# Substitutions in a nanobody against Devosia adenylate kinase

An arginine on a helix of Devosia adenylate kinase offers a binder both a positive charge and a long aliphatic stem. This enzyme is the target of the nanobody varied here. All structures and binding effects are computed estimates that only experiments could confirm.

Target sequence: MADAVRVLITGNGGSGKTWLGERLSRRLAVPLVRLDDLYWEGAYGGKERDKRVVFDEVVERATEGSWVMEGVYGWLLPAALPRASEFIFLDLPVEECLDNVRRRGNQGGGSEASFAALLAWVAEYPTRSNANSRQAHQQLWDGFEGTKYVLGNRGEIDEFAGLR

Starting nanobody: QVQLQESGGGLVQPGGSLRLSCAASGFTSDADEDSWVRQAPGEGREWVSSIISLFGLTYYADSVKGRFTIARDNVKNTLYLLMDSLKSDDTAVYYCARERSERYITIVSWGQGTQVTVSS

Backbone model:
Amino acid sequence: MADAVRVLITGNGGSGKTWLGERLSRRLAVPLVRLDDLYWEGAYGGKERDKRVVFDEVVERATEGSWVMEGVYGWLLPAALPRASEFIFLDLPVEECLDNVRRRGNQGGGSEASFAALLAWVAEYPTRSNANSRQAHQQLWDGFEGTKYVLGNRGEIDEFAGLR
Amino acid sequence: QVQLQESGGGLVQPGGSLRLSCAASGFTSDADEDSWVRQAPGEGREWVSSIISLFGLTYYADSVKGRFTIARDNVKNTLYLLMDSLKSDDTAVYYCARERSERYITIVSWGQGTQVTVSS
């Protein structure tokens, strides 16, 4: 328990959460938990699951062993935060996040309309007022009492991943 | 479709208190996110507080943290903002908003607003 590694990563779509999570998971030899995989049935184009069920699953998963967990869902992060040993906020400029999403293209398996909606949703991150917003992520990060980091660009993310 | 109506605004002295209410009609879910947003004269909208009742999760802007409390009565379908220790900077029209998000699509319903004035 005292030696458990439990890294929580949040940030906008296109901020590098999954990239960093995969690198840390491999480097630390711990499972990666992607909150998108828990919230959606199947591929990205699938149906969302019941939020209460998903929240309870994350609470249970967060108590088990060591892990890296990543996601954008500010309503879901509190299920894991009490157990996290580290909290990383990937706070990239929205323009960079949009560039990253565009560069990858429509990899989620959804329609072109769904991809356009994703881009709009990513663009809204710094100005929207919900649990999946920059302000909500900042508030969760500010309140975290453990080891925490904010990484503001790809270079910082790369350096962080290299030092682990 | 959700319709929202705020009430409880008024004129109050600095240090005073007010309770705003936002009655909702139509379909609602305790997984929806409810918010208070304010707009001072000549300024853009400023987010104040949010709640997702299903998880008991509340969030506050730094400018109001410790002074304001958001709450929702799911039986009465009513959102509240309890405002204590009011300052002149809190003067604004306060709007309630209800957000439903499905796969990158956000549908926001807004109330008409209620004026809060903090002045000597």
């Amino acid at each position: 328990m005292a030696d458990a590694v439990r890294v929580l990563i949040t940030g906008n779509g296109g901020s590098g959460k999954t990239w960093l999570g995969e690198r840390l998971s491999r480097r630390l030899a711990v499972p990666l938990v992607r909150l998108d995989d828990l919230y959606w049935e199947g591929a990205y184009g699938g149906k969302e699951r019941d939020k209460r069920v998903v929240f309870d699953e994350v609470v249970e998963r967060a108590t088990e062993g060591s892990w890296v967990m990543e996601g954008v869902y500010g309503w879901l992060l509190p299920a894991a935060l009490p157990r996290a040993s580290e909290f990383i906020f990937l706070d990239l400029p929205v323009e960079e996040c949009l560039d990253n999403v565009r560069r990858r293209g429509n990899q989620g398996g959804g329609s072109e309309a769904s991809f356009a909606a994703l881009l709009a949703w990513v663009a809204e991150y710094p100005t929207r007022s919900n649990a999946n917003s920059r302000q909500a992520h900042q508030q969760l990060w500010d309140g975290f009492e453990g080891t925490k980091y904010v990484l503001g660009n790809r270079g910082e993310i790369d350096e962080f991943a290299g030092l682990r | 479709q959700v319709q929202l109506q705020e009430s409880g605004g008024g004129l109050v002295q600095p240090g005073g208190s007010l309770r705003l209410s936002c009655a909702a009609s139509g379909f609602t879910s305790d997984a929806d996110e409810d918010s208070w947003v304010r707009q001072a004269p000549g300024e853009g909208r400023e987010w104040v507080s949010s709640i997702i009742s299903l998880f008991g999760l509340t969030y506050y802007a730094d400018s109001v943290k410790g002074r304001f409390t958001i709450a929702r009565d799911n039986v009465k379908n009513t959102l509240y903002l309890l405002m204590d220790s009011l300052k002149s900077d809190d003067t604004a029209v306060y709007y309630c908003a209800r957000e439903r998000s499905e796969r990158y699509i956000t549908i926001v319903s807004w109330g008409q607003g209620t004026q809060v004035t903090v002045s000597s």

Numbering is sequential along each chain, with no antibody scheme. Initially that arginine, target R52, pairs with binder D30 in CDR1 and lies against binder L54 and F55 in CDR2. Each round is compared with the parent sequence, the best design up to that point.

## Round 1: E102→R + R103→N

These CDR3 substitutions are predicted to stabilize the complex and are carried forward. Binder R103 rests against target W40 and Y44. The shorter N103 keeps W40, hydrogen-bonds to the backbone of target G45, and bonds through its own backbone to target E48. Position 102 only grazes E48 with either charge, and binder E33 loses its packing against target A131. The new hydrogen bonds may explain the gain, but neither substitution is isolated.

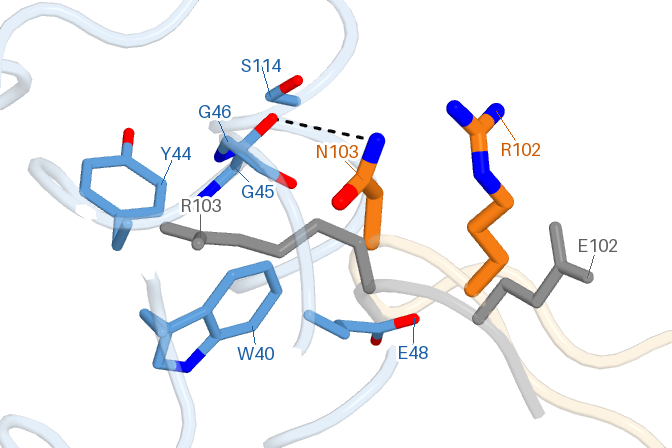
R103→N + E102→R near target W40, Y44, G45 and E48, with old side chains gray, new ones orange and target residues blue. Here and below, any dashes link polar atoms that lie close in one sampled model; only those that persist from model to model count as bonds in the text.

## Round 2: S29→D + D34→M

Compared with the parent sequence, this CDR1 pair is predicted to enhance affinity, and both substitutions are kept. Binder S29 has no stable target contact, whereas D29 forms a salt bridge with target R52. Position 34 makes no lasting contact before or after. The salt bridge is the likelier cause, although M34 could contribute indirectly.

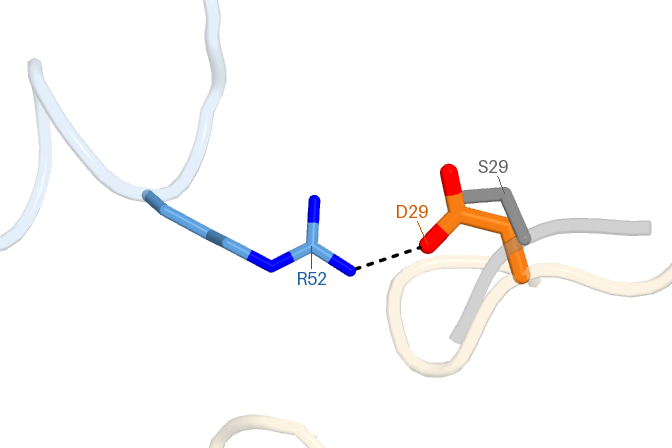
S29→D beside target R52.

## Round 3: N103→L

N103→L versus the parent sequence gives the predicted binding advantage to the parent. Leucine still lies against target W40 and G45, but the hydrogen bonds to G45 and E48 disappear. Since the two side chains are similar in size, this target loop appears to favor asparagine's polar amide.

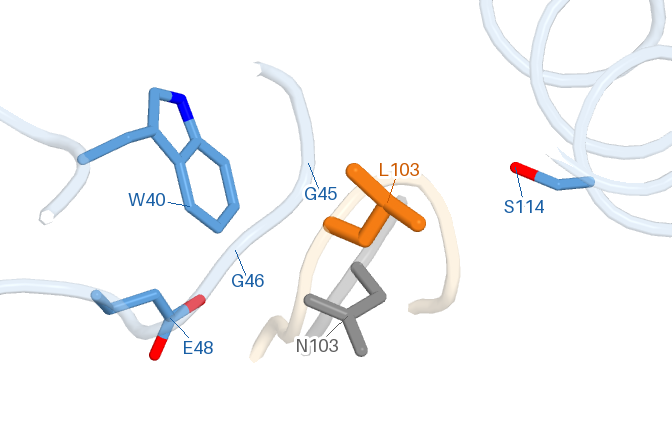
N103→L near target W40, G45 and E48.

## Round 4: N103→Y + Y104→I

If tested, this pair is expected to come out far behind the parent sequence. Binder Y103 trades the hydrogen bonds with target G45 and E48 for bonds with Y39 and Y44. Binder Y104 spans target W40, Y44, A117, L118 and W121, while I104 reaches only the last three. Either the rearranged bonds or the missing ring could be responsible.

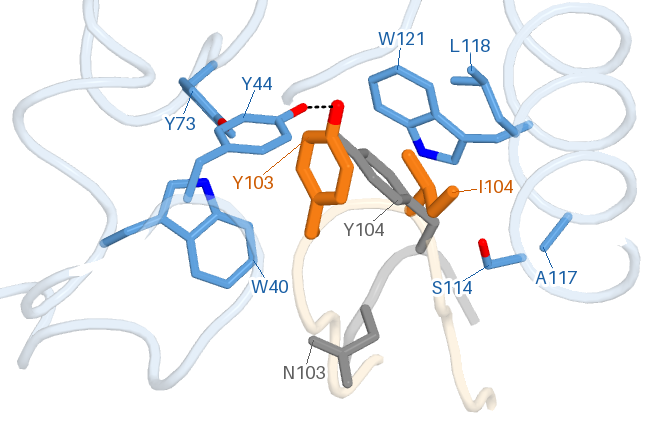
N103→Y + Y104→I among target W40, Y44, A117, L118 and W121.

## Round 5: E99→R

This CDR3 charge reversal is predicted to destabilize the complex greatly. Binder E99 sits against target N130 and hydrogen-bonds to it, whereas arginine merely brushes S129 and N130. Binder Y59 also loses packing against target Q139, and binder N103 loses its W40 contact and G45 hydrogen bond, suggesting a disturbance that spreads across the interface.

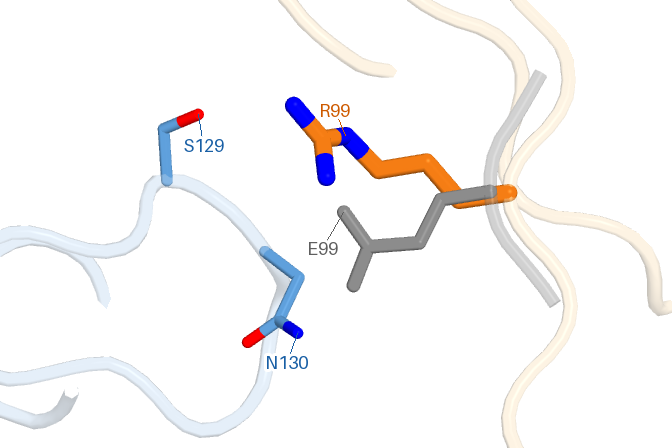
E99→R beside target S129 and N130.

## Round 6: A31→Q

Relative to the parent sequence, A31→Q is predicted to reduce affinity. This CDR1 alanine lightly touches target K51 and R52, and glutamine adds only a glancing contact with D50. The salt bridge between binder D29 and target R52 is lost, perhaps because the larger side chain shifts the loop.

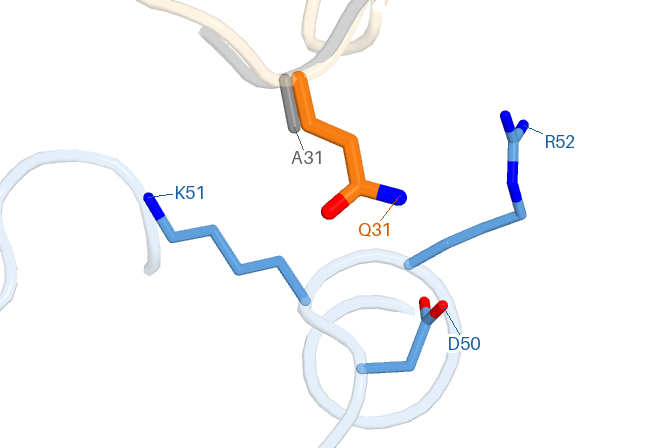
A31→Q near target D50, K51 and R52.

## Round 7: A31→L + L54→T

Between this pair and the parent sequence, modelled binding favors the parent. Binder L31 only skims target R52, gaining nothing evident from its bulk. In CDR2, L54 lies along R52, while the shorter threonine scarcely reaches it. That lost packing is a plausible cause, though the effects are not separated.

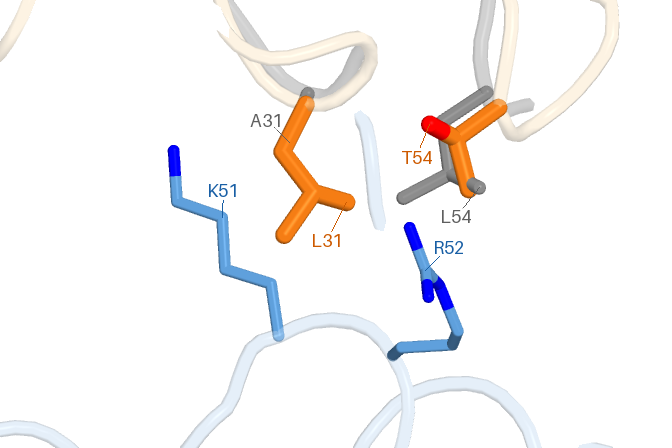
A31→L + L54→T near target K51 and R52.

## Round 8: R102→E + N103→R

In a test, this return to the starting CDR3 is expected to fall behind the parent sequence. Binder R103 touches target W40 and bonds to the G46 backbone, but lacks asparagine's bonds to G45 and E48. Position 102 remains marginal, and binder Y104 loses target Y44. The result agrees with round 1.

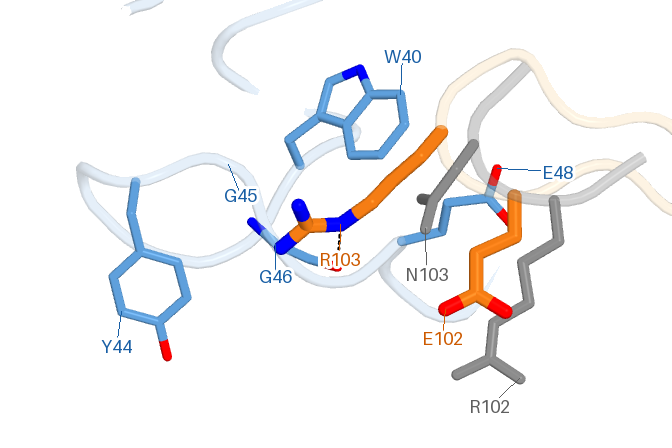
N103→R + R102→E near target W40, G45, G46 and E48.

## Round 9: L54→R

L54→R is predicted to stabilize the complex and joins the parent sequence. Like leucine, arginine rests against target R52, but it also forms a salt bridge with target D56, which apparently helps offset the neighboring positive charges. Binder D29 and A31 settle against R52 and binder E33 against target A131, while binder T58 loses a backbone hydrogen bond to target Q139.

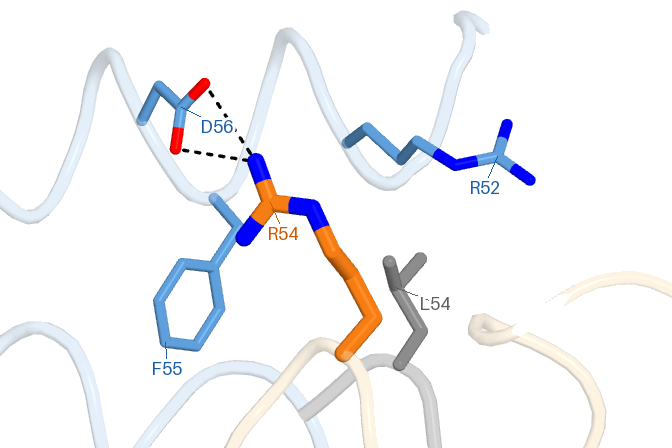
L54→R beside target R52, F55 and D56.

## Round 10: D29→S + R54→I

Compared with the new parent sequence, this pair is predicted to reduce affinity sharply. Binder S29 offers target R52 a hydrogen bond in place of a salt bridge, and I54 still touches R52 but cannot pair with target D56. Binder A31 and F55 also lose their packing against R52. Removing both charge pairs may loosen the hold on this helix.

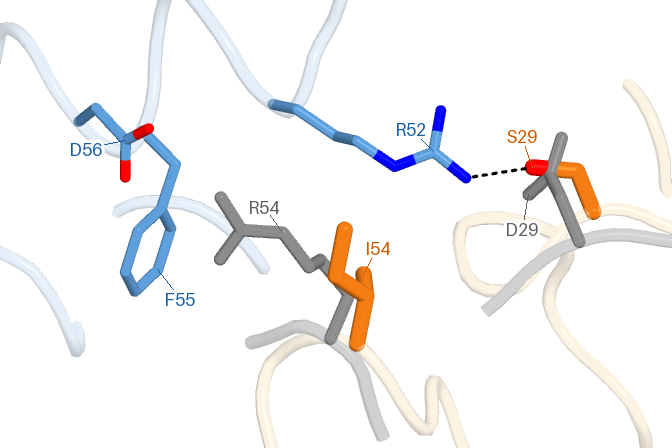
R54→I + D29→S near target R52, F55 and D56.

## Round 11: L57→I + R102→G

Against this pair, the parent sequence holds a large predicted binding advantage. Binder position 57 in CDR2 moves from target A131 to W75 and P78, while G102 makes only faint contacts. Binder R54 loses its bridge to target D56, and binder D29 and A31 their packing against R52. Isoleucine's branching or glycine's flexibility could be displacing the loops.

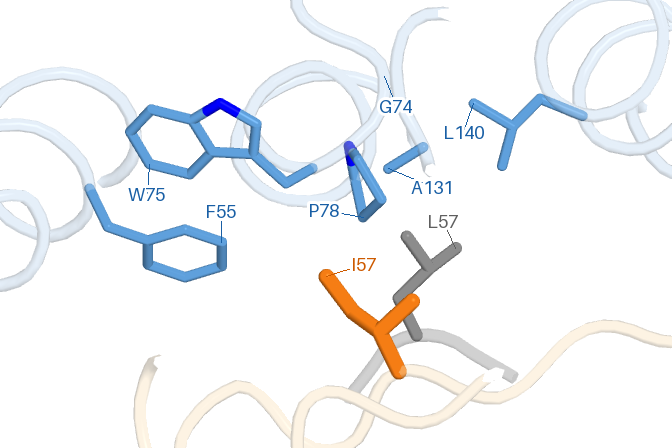
L57→I among target W75, P78 and A131.

## Round 12: Y104→L

If tested, Y104→L is expected to trail the parent sequence. Leucine retains target Y44 and W121 but gives up W40, A117 and L118. Consistent with round 4, a broad aromatic ring seems to cover this hydrophobic patch better than a smaller aliphatic side chain.

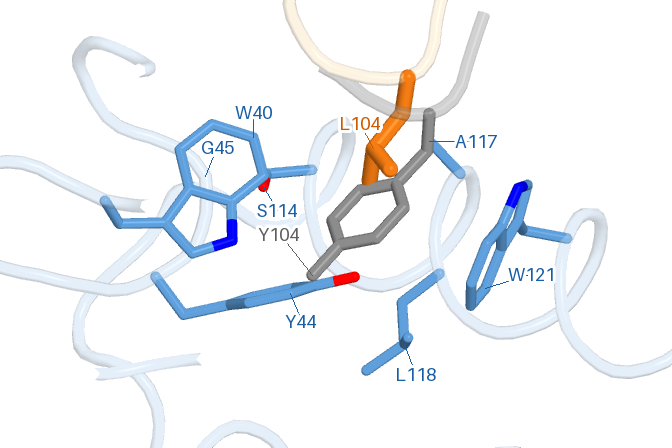
Y104→L among target W40, Y44, A117, L118 and W121.

## Round 13: A31→S + R54→I

This pair is predicted to leave the stability of the complex about unchanged, so the parent sequence stays. Binder S31 touches target R52 more lightly than alanine does, and I54 keeps R52 but loses the D56 salt bridge. That bridge thus appears dispensable here, which points toward D29→S as an important part of the loss in round 10.

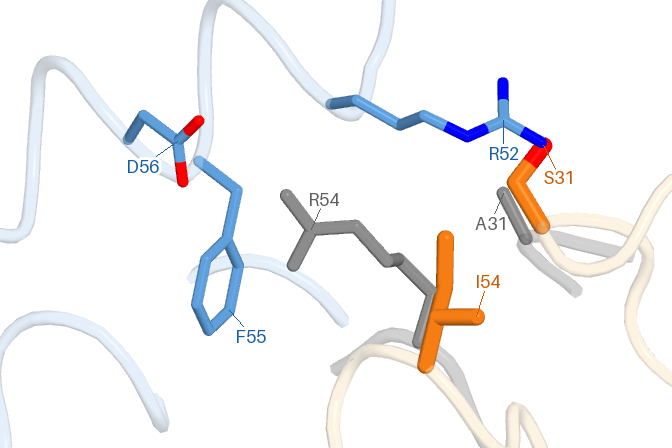
R54→I + A31→S near target R52, F55 and D56.

## Round 14: F55→L + S101→F

Relative to the parent sequence, these substitutions are predicted to lower affinity. Binder L55 keeps phenylalanine's partners, target K51, R52, F55 and W75. In CDR3, F101 lies against target W40 and W121, where serine only grazes E48. However, binder D29 and D30 both lose their salt bridges to R52, which may outweigh the gains, including a bridge from binder R54 to target D50.

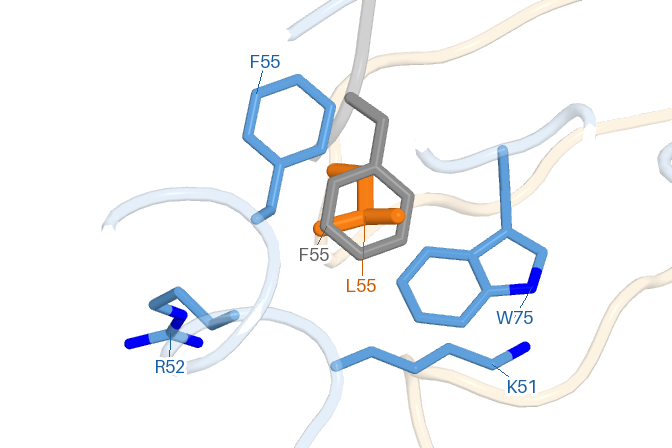
Binder F55→L among target K51, R52, F55 and W75.

## Round 15: D29→S + N103→R

For this pair versus the parent sequence, the computed binding advantage goes to the parent. Binder S29 hardly reaches target R52, and R103 rests on target W40 without the hydrogen bonds to G45 and E48. Both losses echo earlier rounds, although their shares are unknown.

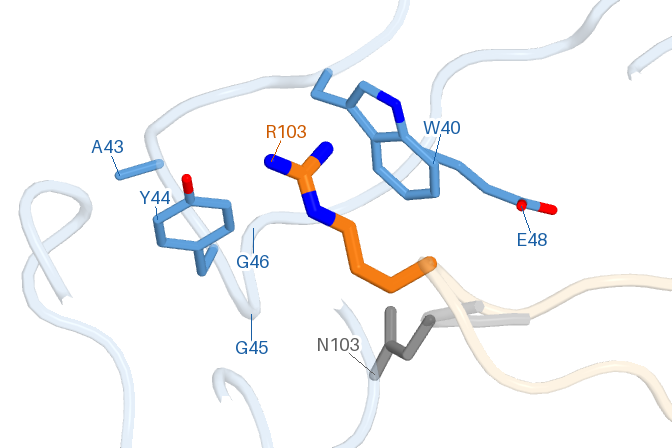
N103→R near target W40, G45 and E48.

## The resulting design

The best design comes from round 9 and carries S29→D + D34→M + L54→R + E102→R + R103→N. Its predicted binding is far better than that of the starting nanobody, and its interface is modelled with confidence.

Final sequence: QVQLQESGGGLVQPGGSLRLSCAASGFTDDADEMSWVRQAPGEGREWVSSIISRFGLTYYADSVKGRFTIARDNVKNTLYLLMDSLKSDDTAVYYCARERSRNYITIVSWGQGTQVTVSS

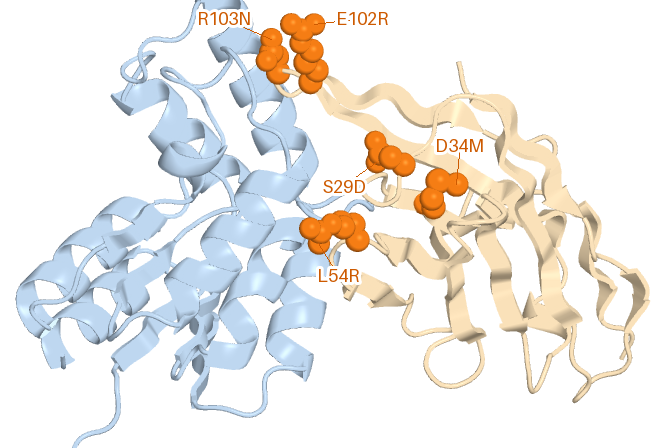
The final complex, with the target pale blue, the binder pale orange and side chains that differ from the start as orange spheres.

## What the predictions favor

Around target R52, the predictions favor aspartates at binder positions 29 and 30, a small residue at 31, and a side chain at 54 large enough to lie against the arginine. R54 also reaches target D56, although isoleucine does about as well when accompanied by S31. In CDR3, they favor E99 for hydrogen bonding to target N130, the compact amide of N103 for the G45–E48 loop, and aromatic Y104 for the patch between target W40 and W121. Binder F55 adds hydrophobic contact, while W47, Y59 and Y60 support the interface but are never varied.

The predictions disfavor arginine at 99, leucine at 103, aliphatic replacements at 104 and extra bulk at 31. The pairs L57→I + R102→G and F55→L + S101→F also fare poorly, suggesting that new hydrophobic contacts are a poor trade when they disturb the charge network around target R52.